# A minibinder against a VOC domain protein

The target is a protein containing a VOC (vicinal oxygen chelate) domain. The starting binder, a helical miniprotein of 88 residues, lies across a site built from strands and loops. There the target presents nonpolar side chains such as Met31, Leu33, Trp94 and Pro117 alongside the charged Arg4, Arg5, Glu67 and Glu93.

Target sequence: MSVRRVVPDLQSDALEENRTFYGLLGFEEVMNLGWVMTLASPANPTAQLTFMTHDKTAPVTPDMSIEVDDVDTVHAALLAAGAEIVRPLRDEEWGVRRFFVKDPNDRVVNVLSHRAPPREAVNEATNEAKNEVDES

Starting binder: MSEEEEELKREAAKTLDIILKALEKGYPYLHFAYIALGYFRELVAHFPDDEELREEMRRKIMKFLEKYPNFSEEQKAVLEYLKQILAD

The two are predicted to dock like this:
């Protein structure tokens, strides 16, 4: 059980200004969907910042996202410790499994793992995709 | 064709490009590929019966794969989610 990444989640409607400011610190834009922007350090790509305009998909906006290798084990440990879960653990349709929890400072932490499809399905999908391109 | 539909198709294509760029780079860039996958799914859902759109996007994925034949398990997982989104 380990932490893989820690990403501050910053709410802001000033995405361009943040891109410029953090660019002077050495961050580069690696994703921008208009409502969410991710900056990363090219020298250390696990150093990431996410900026979101209003989060329209969740009633609570997290202050940081922590990727762990086993979200179910972490969730069980936090429940046993009496932590306040503010968004229940569930699978999102895009391959993320996550829950939101309050830390001792009342910050909201998004704790997540990425879900791989079943191994046999992954292998078949890769082979089928290559075959379709070759035939077209 | 409405201007809204054209914009949604452009957004879907842009989002696919973001996903493919993250795939090229691998971990730890794959985190935002999952964010983009969720958005891509929503965009494609606006066109449930548009098989031409899906075939065009599959072809783009296949040309990408010709250049990058070896992927990690995490990269393969993203590819599988792309396939699932475009299957329906």
């Amino acid at each position: 059980m380990s932490v893989r990444r820690v990403v501050p989640d910053l709410q802001s409607d000033a995405l361009e200004e943040n891109r410029t400011f953090y660019g002077l610190l050495g961050f580069e834009e690696v994703m921008n969907l208009g409502w969410v922007m991710t900056l990363a350090s090219p020298a250390n790509p696990t150093a990431q910042l996410t900026f979101m305009t209003h989060d329209k998909t969740a009633p609570v906006t997290p202050d940081m996202s922590i990727e762990v290798d086993d979200v179910d084990t972490v969730h069980a440990a936090l429940l046993a410790a009496g932590a306040e879960i503010v968004r229940p653990l569930r699978d999102e349709e895009w391959g993320v499994r996550r829950f939101f929890v309050k830390d001792p400072n009342d910050r909201v932490v998004n704790v997540l793992s990425h879900r791989a499809p079943p191994r046999e399905a992954v292998n078949e999908a890769t082979n089928e995709a290559k075959n379709e391109v070759d035939e077209s | 064709m409405s201007e809204e539909e054209e914009e949604l198709k452009r957004e879907a294509a842009k989002t696919l490009d973001i996903i493919l760029k993250a795939l090229e780079k691998g971990y730890p860039y794959l985190h935002f590929a999952y964010i983009a996958l969720g958005y891509f799914r929503e965009l494609v859902a606006h066109f449930p019966d548009d098989e031409e759109l899906r075939e065009e996007m599959r072809r783009k994925i296949m040309k990408f794969l010709e250049k990058y034949p070896n992927f990690s398990e995490e990269q393969k997982a993203v590819l599988e989610y792309l396939k699932q989104i475009l299957a329906d």

All structures and binding effects here are computed, and however reasonable they look, none has been measured. Each step mutates the baseline, the best design so far, and is discarded unless said to be kept. Mutated residues always belong to the binder, and the residues they contact belong to the target.

## Pro28 to Ala, His31 to Asp, Lys83 to Ile

Pro28 rests against target Pro45 and Thr46, its backbone hydrogen-bonded to Gln48. His31 bonds to Arg5 and touches Leu112, while Lys83 has no lasting partner. Predicted affinity is lower, and the binder shifts. Ala28 retains only Pro45, and Ile83 reaches Ala125. Asp31 forms a salt bridge with Arg5 but approaches Glu67, a repulsion that may contribute.

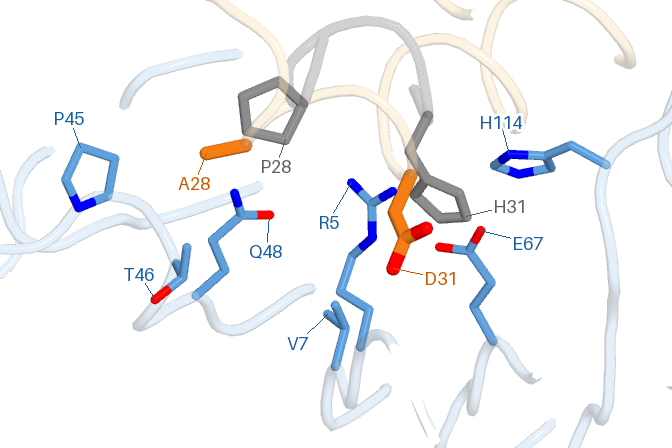
His31 to Asp and Pro28 to Ala near target Arg5, Pro45 and Glu67, with old side chains gray, new ones orange and target residues blue. Only one of the repeated predictions is pictured each time, with dashes for its possible hydrogen bonds; the text counts only contacts that most of the models share.

## Met62 to Leu

Met62, in the binder's third helix, makes no steady contact. The prediction is essentially unchanged. Leucine finds no partner either, which probably explains the indifference.

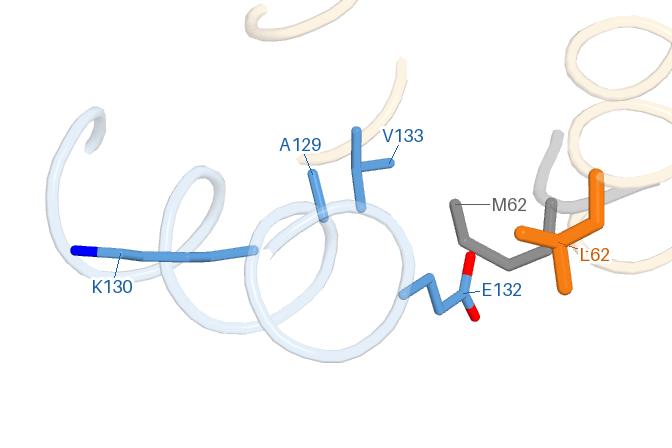
Met62 to Leu, with target Ala129, Lys130 and Val133.

## Tyr34 to Arg, Ala36 to Asp, Lys83 to Arg

In the second helix, Tyr34 lies against target Trp94, Gly95, Val96 and His114, and Ala36 grazes Leu33. Lys83 is free. The predicted loss is large, and no reliable complex emerges. Placing charges against largely nonpolar surfaces is a plausible cause.

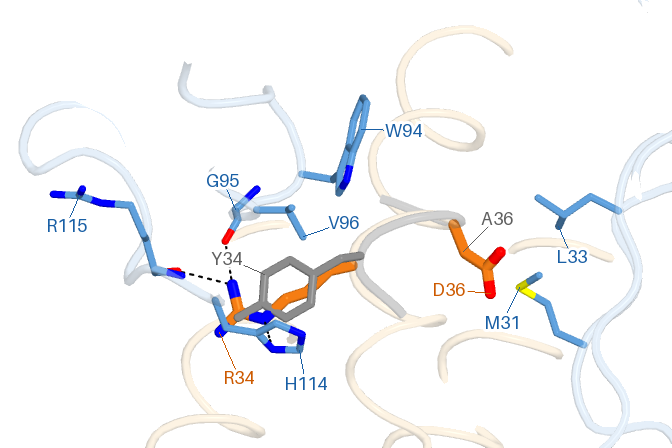
Tyr34 to Arg and Ala36 to Asp, with target Leu33, Trp94 and Val96.

## Ala36 to His, Lys76 to Val, Tyr81 to Gln

Ala36 skims target Leu33, and Lys76 has no partner. Tyr81, in the fourth helix, covers Gly95 and Pro117 and bonds to the Arg115 backbone. This variant comes out far behind in the prediction and cannot be placed with confidence. Both failures to dock enlarge Ala36, hinting at limited room, though neither isolates it.

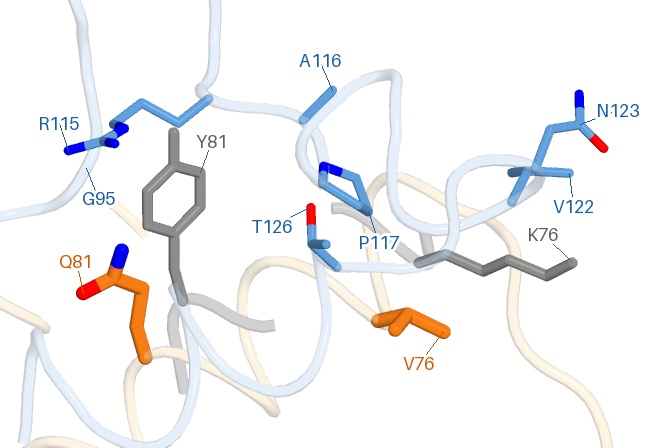
Tyr81 to Gln and Lys76 to Val, with target Gly95, Arg115 and Pro117.

## Ile35 to Leu

Ile35 leans on target Met31. The mutant is predicted to bind more weakly. Leu35 turns instead to Trp35, Val36 and Thr57 of the target; although it has more neighbours, its different branching may fit less well.

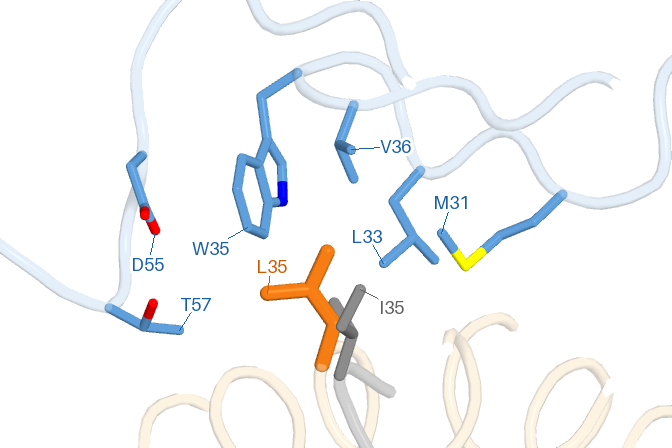
Ile35 to Leu, with target Met31, Trp35 and Val36.

## Thr15 to Leu

Thr15, in the first helix, touches target Leu33. Predicted affinity is much lower. Leucine touches the same residue, so the contacts do not explain the drop.

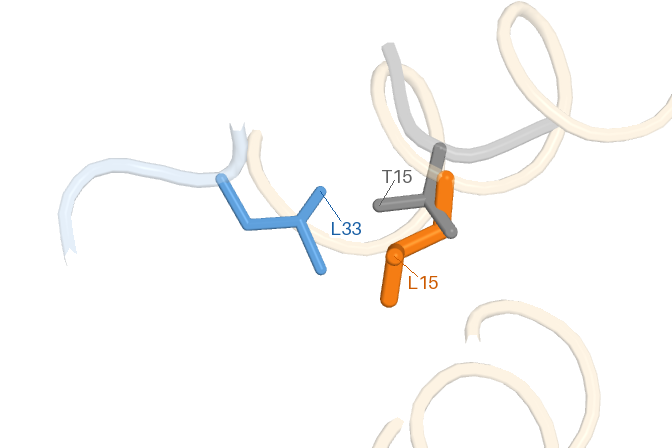
Thr15 to Leu beside target Leu33.

## Ile18 to Val, Lys63 to Glu, Lys83 to His

Ile18 meets target Met31, and neither lysine engages the target. The result is a predicted loss. Val18 touches both Met31 and Leu33 while the other two positions remain free, leaving no evident cause.

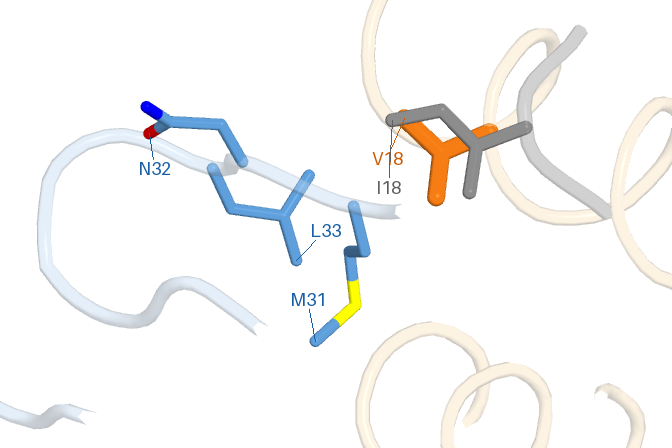
Ile18 to Val, with target Met31 and Leu33.

## Glu66 to Phe

Glu66, in the third helix, has no stable contact. The mutant comes out behind in the prediction. Phe66 gains no partner, so the interface offers no explanation, though an exposed aromatic ring is generally a liability.

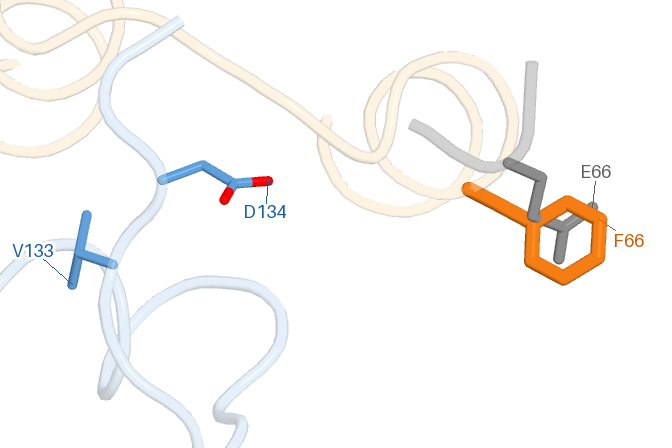
Glu66 to Phe, with target Val133 and Asp134.

## Pro28 to Tyr, His31 to Gln, Tyr39 to Asp

Pro28 adjoins target Pro45, Thr46 and Gln48, His31 bonds to Arg5, and Tyr39 lies on Leu33 and Trp35. Weaker binding is predicted. Tyr28 adds a backbone bond to Arg5, Gln31 keeps its bond there, and Asp39 bonds to Trp35 and pairs with Lys56. However, the binder moves, losing the salt bridge from its Glu74 to target Arg4 and the bond from its Tyr81 to target Arg115, which may outweigh the additions.

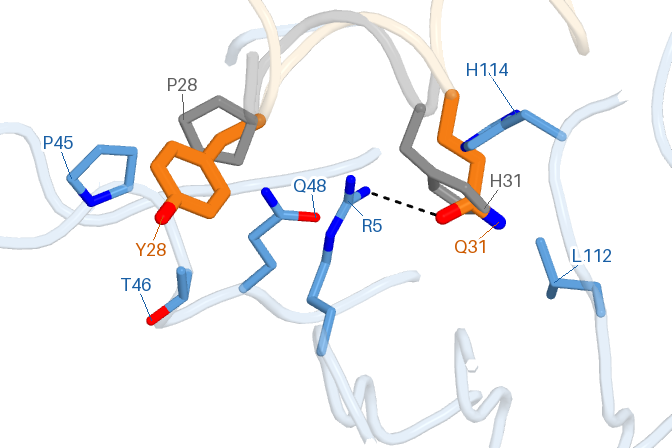
Pro28 to Tyr and His31 to Gln, with target Arg5, Pro45 and Gln48.

## Tyr81 to His

Tyr81 contacts target Gly95, Pro117 and the Arg115 backbone. Predicted affinity holds about level. Histidine gives up Gly95 but preserves the other interactions, suggesting that the full tyrosine ring is dispensable.

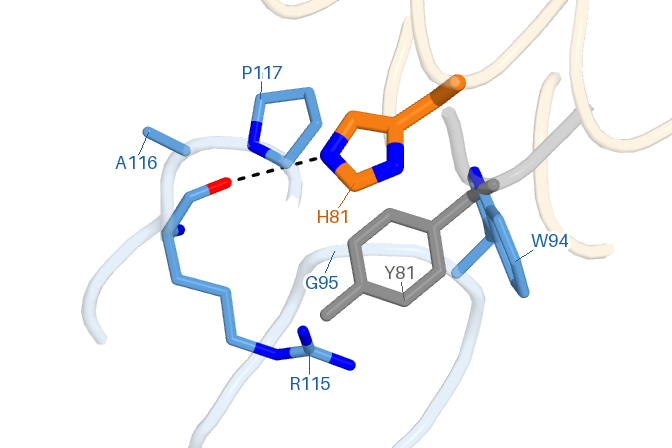
Tyr81 to His, with target Gly95, Arg115 and Pro117.

## Tyr27 to Glu, Tyr34 to Asp, Tyr81 to Lys, Lys83 to Met

Tyr27 lies along target Arg4 and Arg5, Tyr34 and Tyr81 flank Gly95, and Lys83 is unengaged. The variant is predicted to bind far more weakly, in a shifted position. Glu27 forms a salt bridge with Arg4, but Asp34 retains only Val96, Lys81 merely brushes Gly95, and Met83 stays free. The new ion pair probably cannot repay so much lost packing.

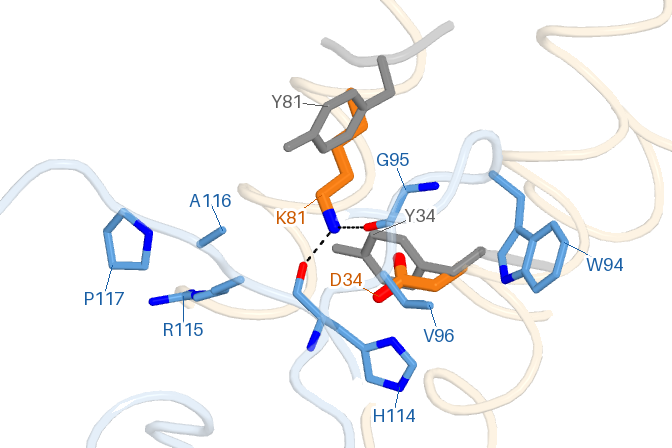
Tyr34 to Asp and Tyr81 to Lys, with target Gly95, Val96 and Pro117.

## Pro28 to Ala

Pro28, in the loop before the second helix, touches target Pro45 and Thr46 and bonds to Gln48. With this mutation alone, predicted affinity is higher, and it is kept in the baseline. The backbone of Ala28 now bonds to both Arg5 and Gln48, and that of binder Tyr27 also bonds to Arg5. Removing the proline ring frees an amide hydrogen and may let the loop settle against the target strand. The first step's loss therefore seems to arise from the accompanying mutations.

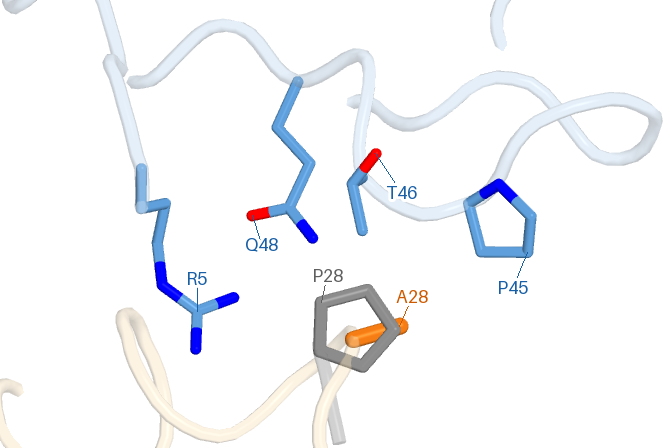
Pro28 to Ala, with target Arg5, Pro45 and Gln48.

## Tyr27 to Ile, Tyr29 to Phe, Phe32 to Asn, Tyr81 to His

Tyr27 bonds to target Arg4 and Arg5, Tyr29 touches Val30 and Ala40, Phe32 covers Val30, Met31 and Thr38, and Tyr81 spans Trp94 to Pro117. The combination falls behind in the prediction. Phe29 keeps its partners, Asn32 bonds to Thr38, and His81 still bonds to Arg115. Ile27 scarcely reaches Arg5, making it a likely but unproven cause.

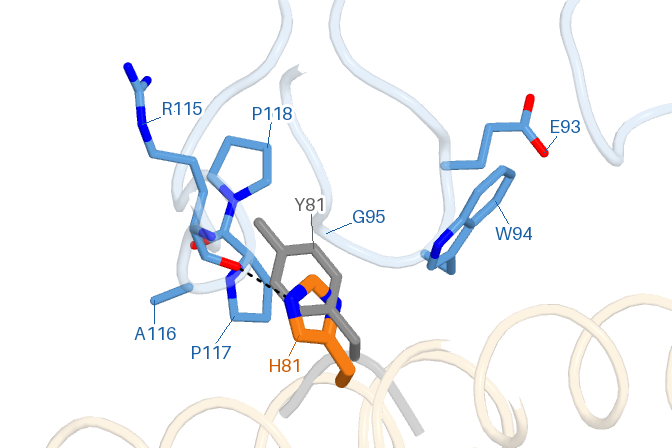
Tyr81 to His, with target Trp94, Arg115 and Pro117.

## Ala77 to Pro

Ala77, in the fourth helix, lightly touches target Pro117. Predicted affinity is lower. Pro77 fits against Ala116 and Pro117, but binder Tyr27 and His31 lose contacts around target Arg4 and Arg5. Proline may distort the helix and unsettle that distant anchor.

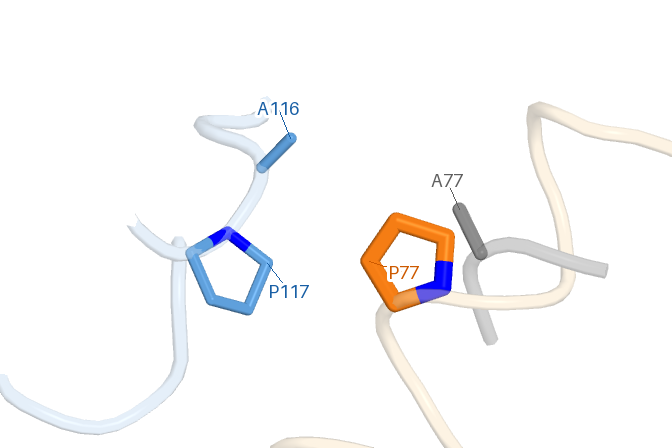
Ala77 to Pro, with target Ala116 and Pro117.

## His31 to Val, Tyr39 to Trp, Arg41 to Asn, Glu42 to Gln

His31 sits against target Arg5 and Val7, and Tyr39 against Trp35 and Lys56. Arg41 pairs with Glu93, and Glu42 grazes Lys56. A large predicted loss follows, with no dependable binding arrangement. Much of the second helix's contact face changes at once, so the cause cannot be assigned.

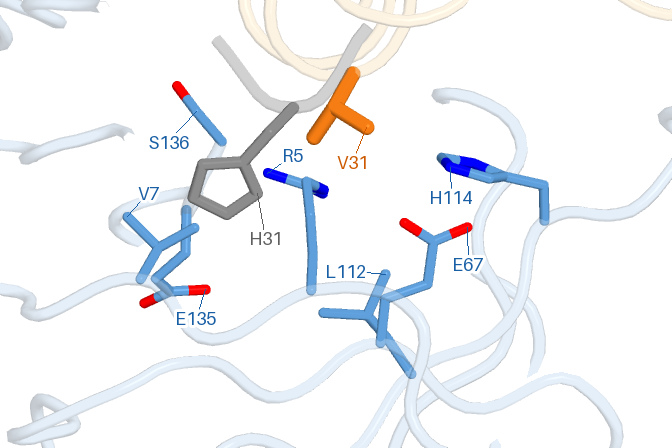
His31 to Val, with target Arg5, Val7 and Glu67.

## Glu80 to Asp, Tyr81 to Asn, Lys83 to Ile, Gln84 to Val

Glu80 and Tyr81 contact target Pro117, with Tyr81 also bonded to the Arg115 and Ala116 backbones. Gln84 brushes Pro117, and Lys83 is free. The variant is predicted to bind more tightly and becomes the baseline. Asn81 preserves the Arg115 bond, Asp80 adds Val122, Ile83 meets Ala125, and Val84 nestles among Pro117, Ala121 and Val122. Together they appear to extend nonpolar packing onto the target's C-terminal helix.

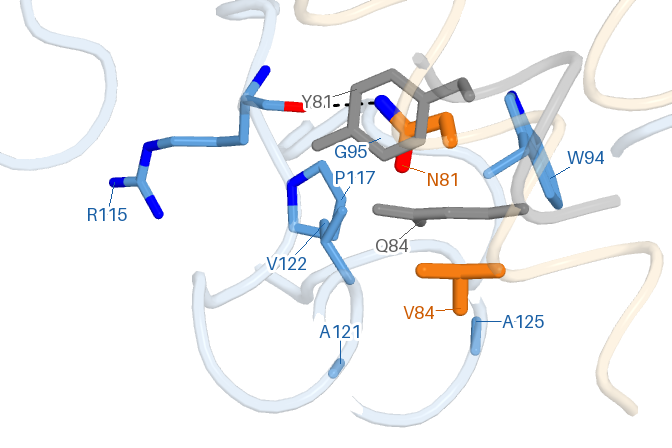
Tyr81 to Asn and Gln84 to Val, with target Arg115, Pro117 and Val122.

## Gly38 to Phe, Tyr39 to Met, Glu51 to Arg, Asp80 to Ile

Gly38 lies just within reach of target Thr57 and Trp94, and Tyr39 contacts Leu33, Trp35 and Lys56. Glu51 sits near the like-charged Glu132, and Asp80 touches Pro117 and Val122. Predicted affinity falls sharply. Phe38 presses on Lys56, Thr57 and Trp94, and Ile80 adds Ala121, while Met39 loses Lys56 and Arg51 finds no partner. The binder shifts and its first helix leaves target Leu33, perhaps because the new ring acts as a wedge.

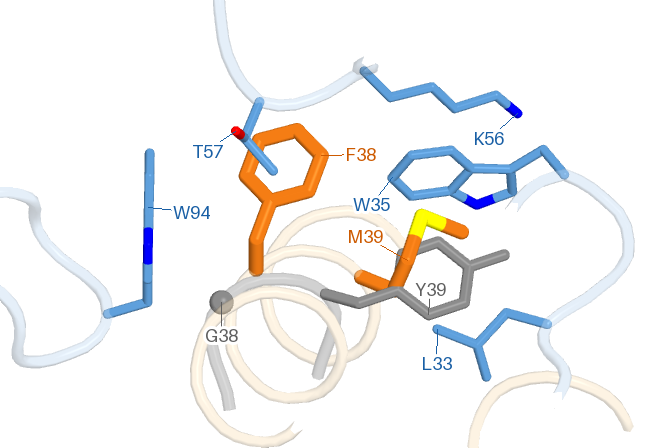
Tyr39 to Met and Gly38 to Phe, with target Trp35, Lys56 and Trp94.

## Phe32 to Asn, Arg41 to Tyr, Ile61 to Trp

Phe32 covers target Val30, Met31 and Thr38, Arg41 forms a salt bridge with Glu93, and Ile61 has no steady partner. The outcome is a predicted gain, and all three mutations are kept. Asn32 touches Met31 and bonds to Gln48, Tyr41 lies against Glu93 and Trp94, and Trp61 reaches Thr126. Broader aromatic packing may offset the lost salt bridge, although no single mutation can be credited.

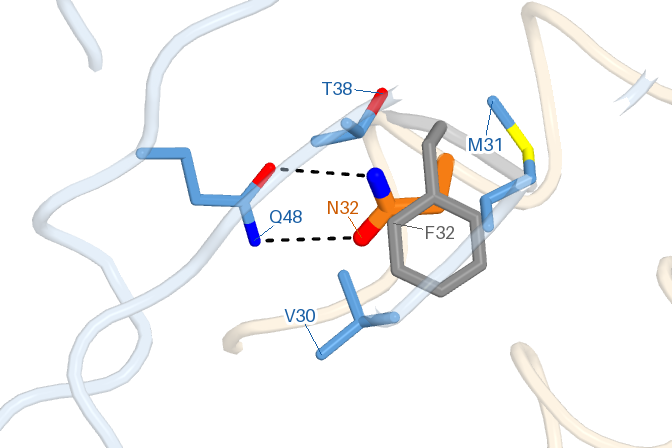
Phe32 to Asn, with target Met31, Thr38 and Gln48.

## The resulting design

This last baseline is the best overall. It comes out far ahead of the start in the prediction, with a confidently modelled interface.

Final binder: MSEEEEELKREAAKTLDIILKALEKGYAYLHNAYIALGYFYELVAHFPDDEELREEMRRKWMKFLEKYPNFSEEQKAVLDNLIVILAD

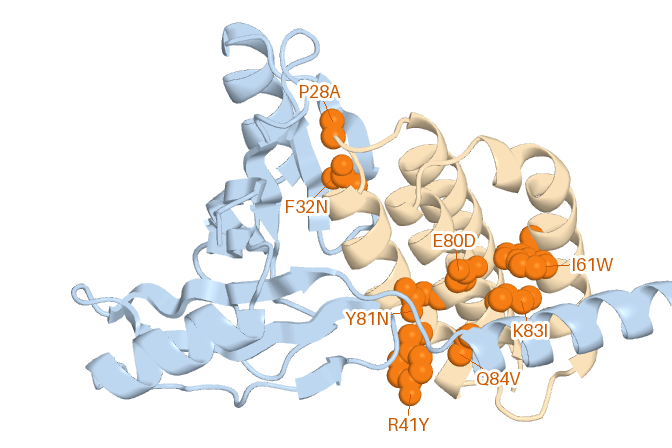
The final complex, with the target pale blue, the binder pale orange and side chains that differ from the start as orange spheres.

## What the target asks of a binder

The predictions favor a binder loop whose backbone bonds to target Arg4, Arg5 and Gln48, with tyrosine at position 27 and alanine rather than proline at 28. In the second helix, they favor retaining His31, Tyr34, Ile35 and Tyr39 against the target's strands and loops. Binder Asn32 and Tyr41 suit this face as part of a group.

Binder position 81 appears to need a side chain that preserves the bond to the target's Arg115 backbone, as tyrosine, histidine and asparagine can. Nonpolar residues at binder positions 61, 83 and 84 accompany the predicted gains along the target's C-terminal helix.

The predictions disfavor leucine at binder positions 15 and 35, phenylalanine at 66 and proline at 77. Less certainly, because these mutations occur only in combinations, they argue against bulk at 36 or 38 and against exchanging interface tyrosines for charged residues, even when a salt bridge results.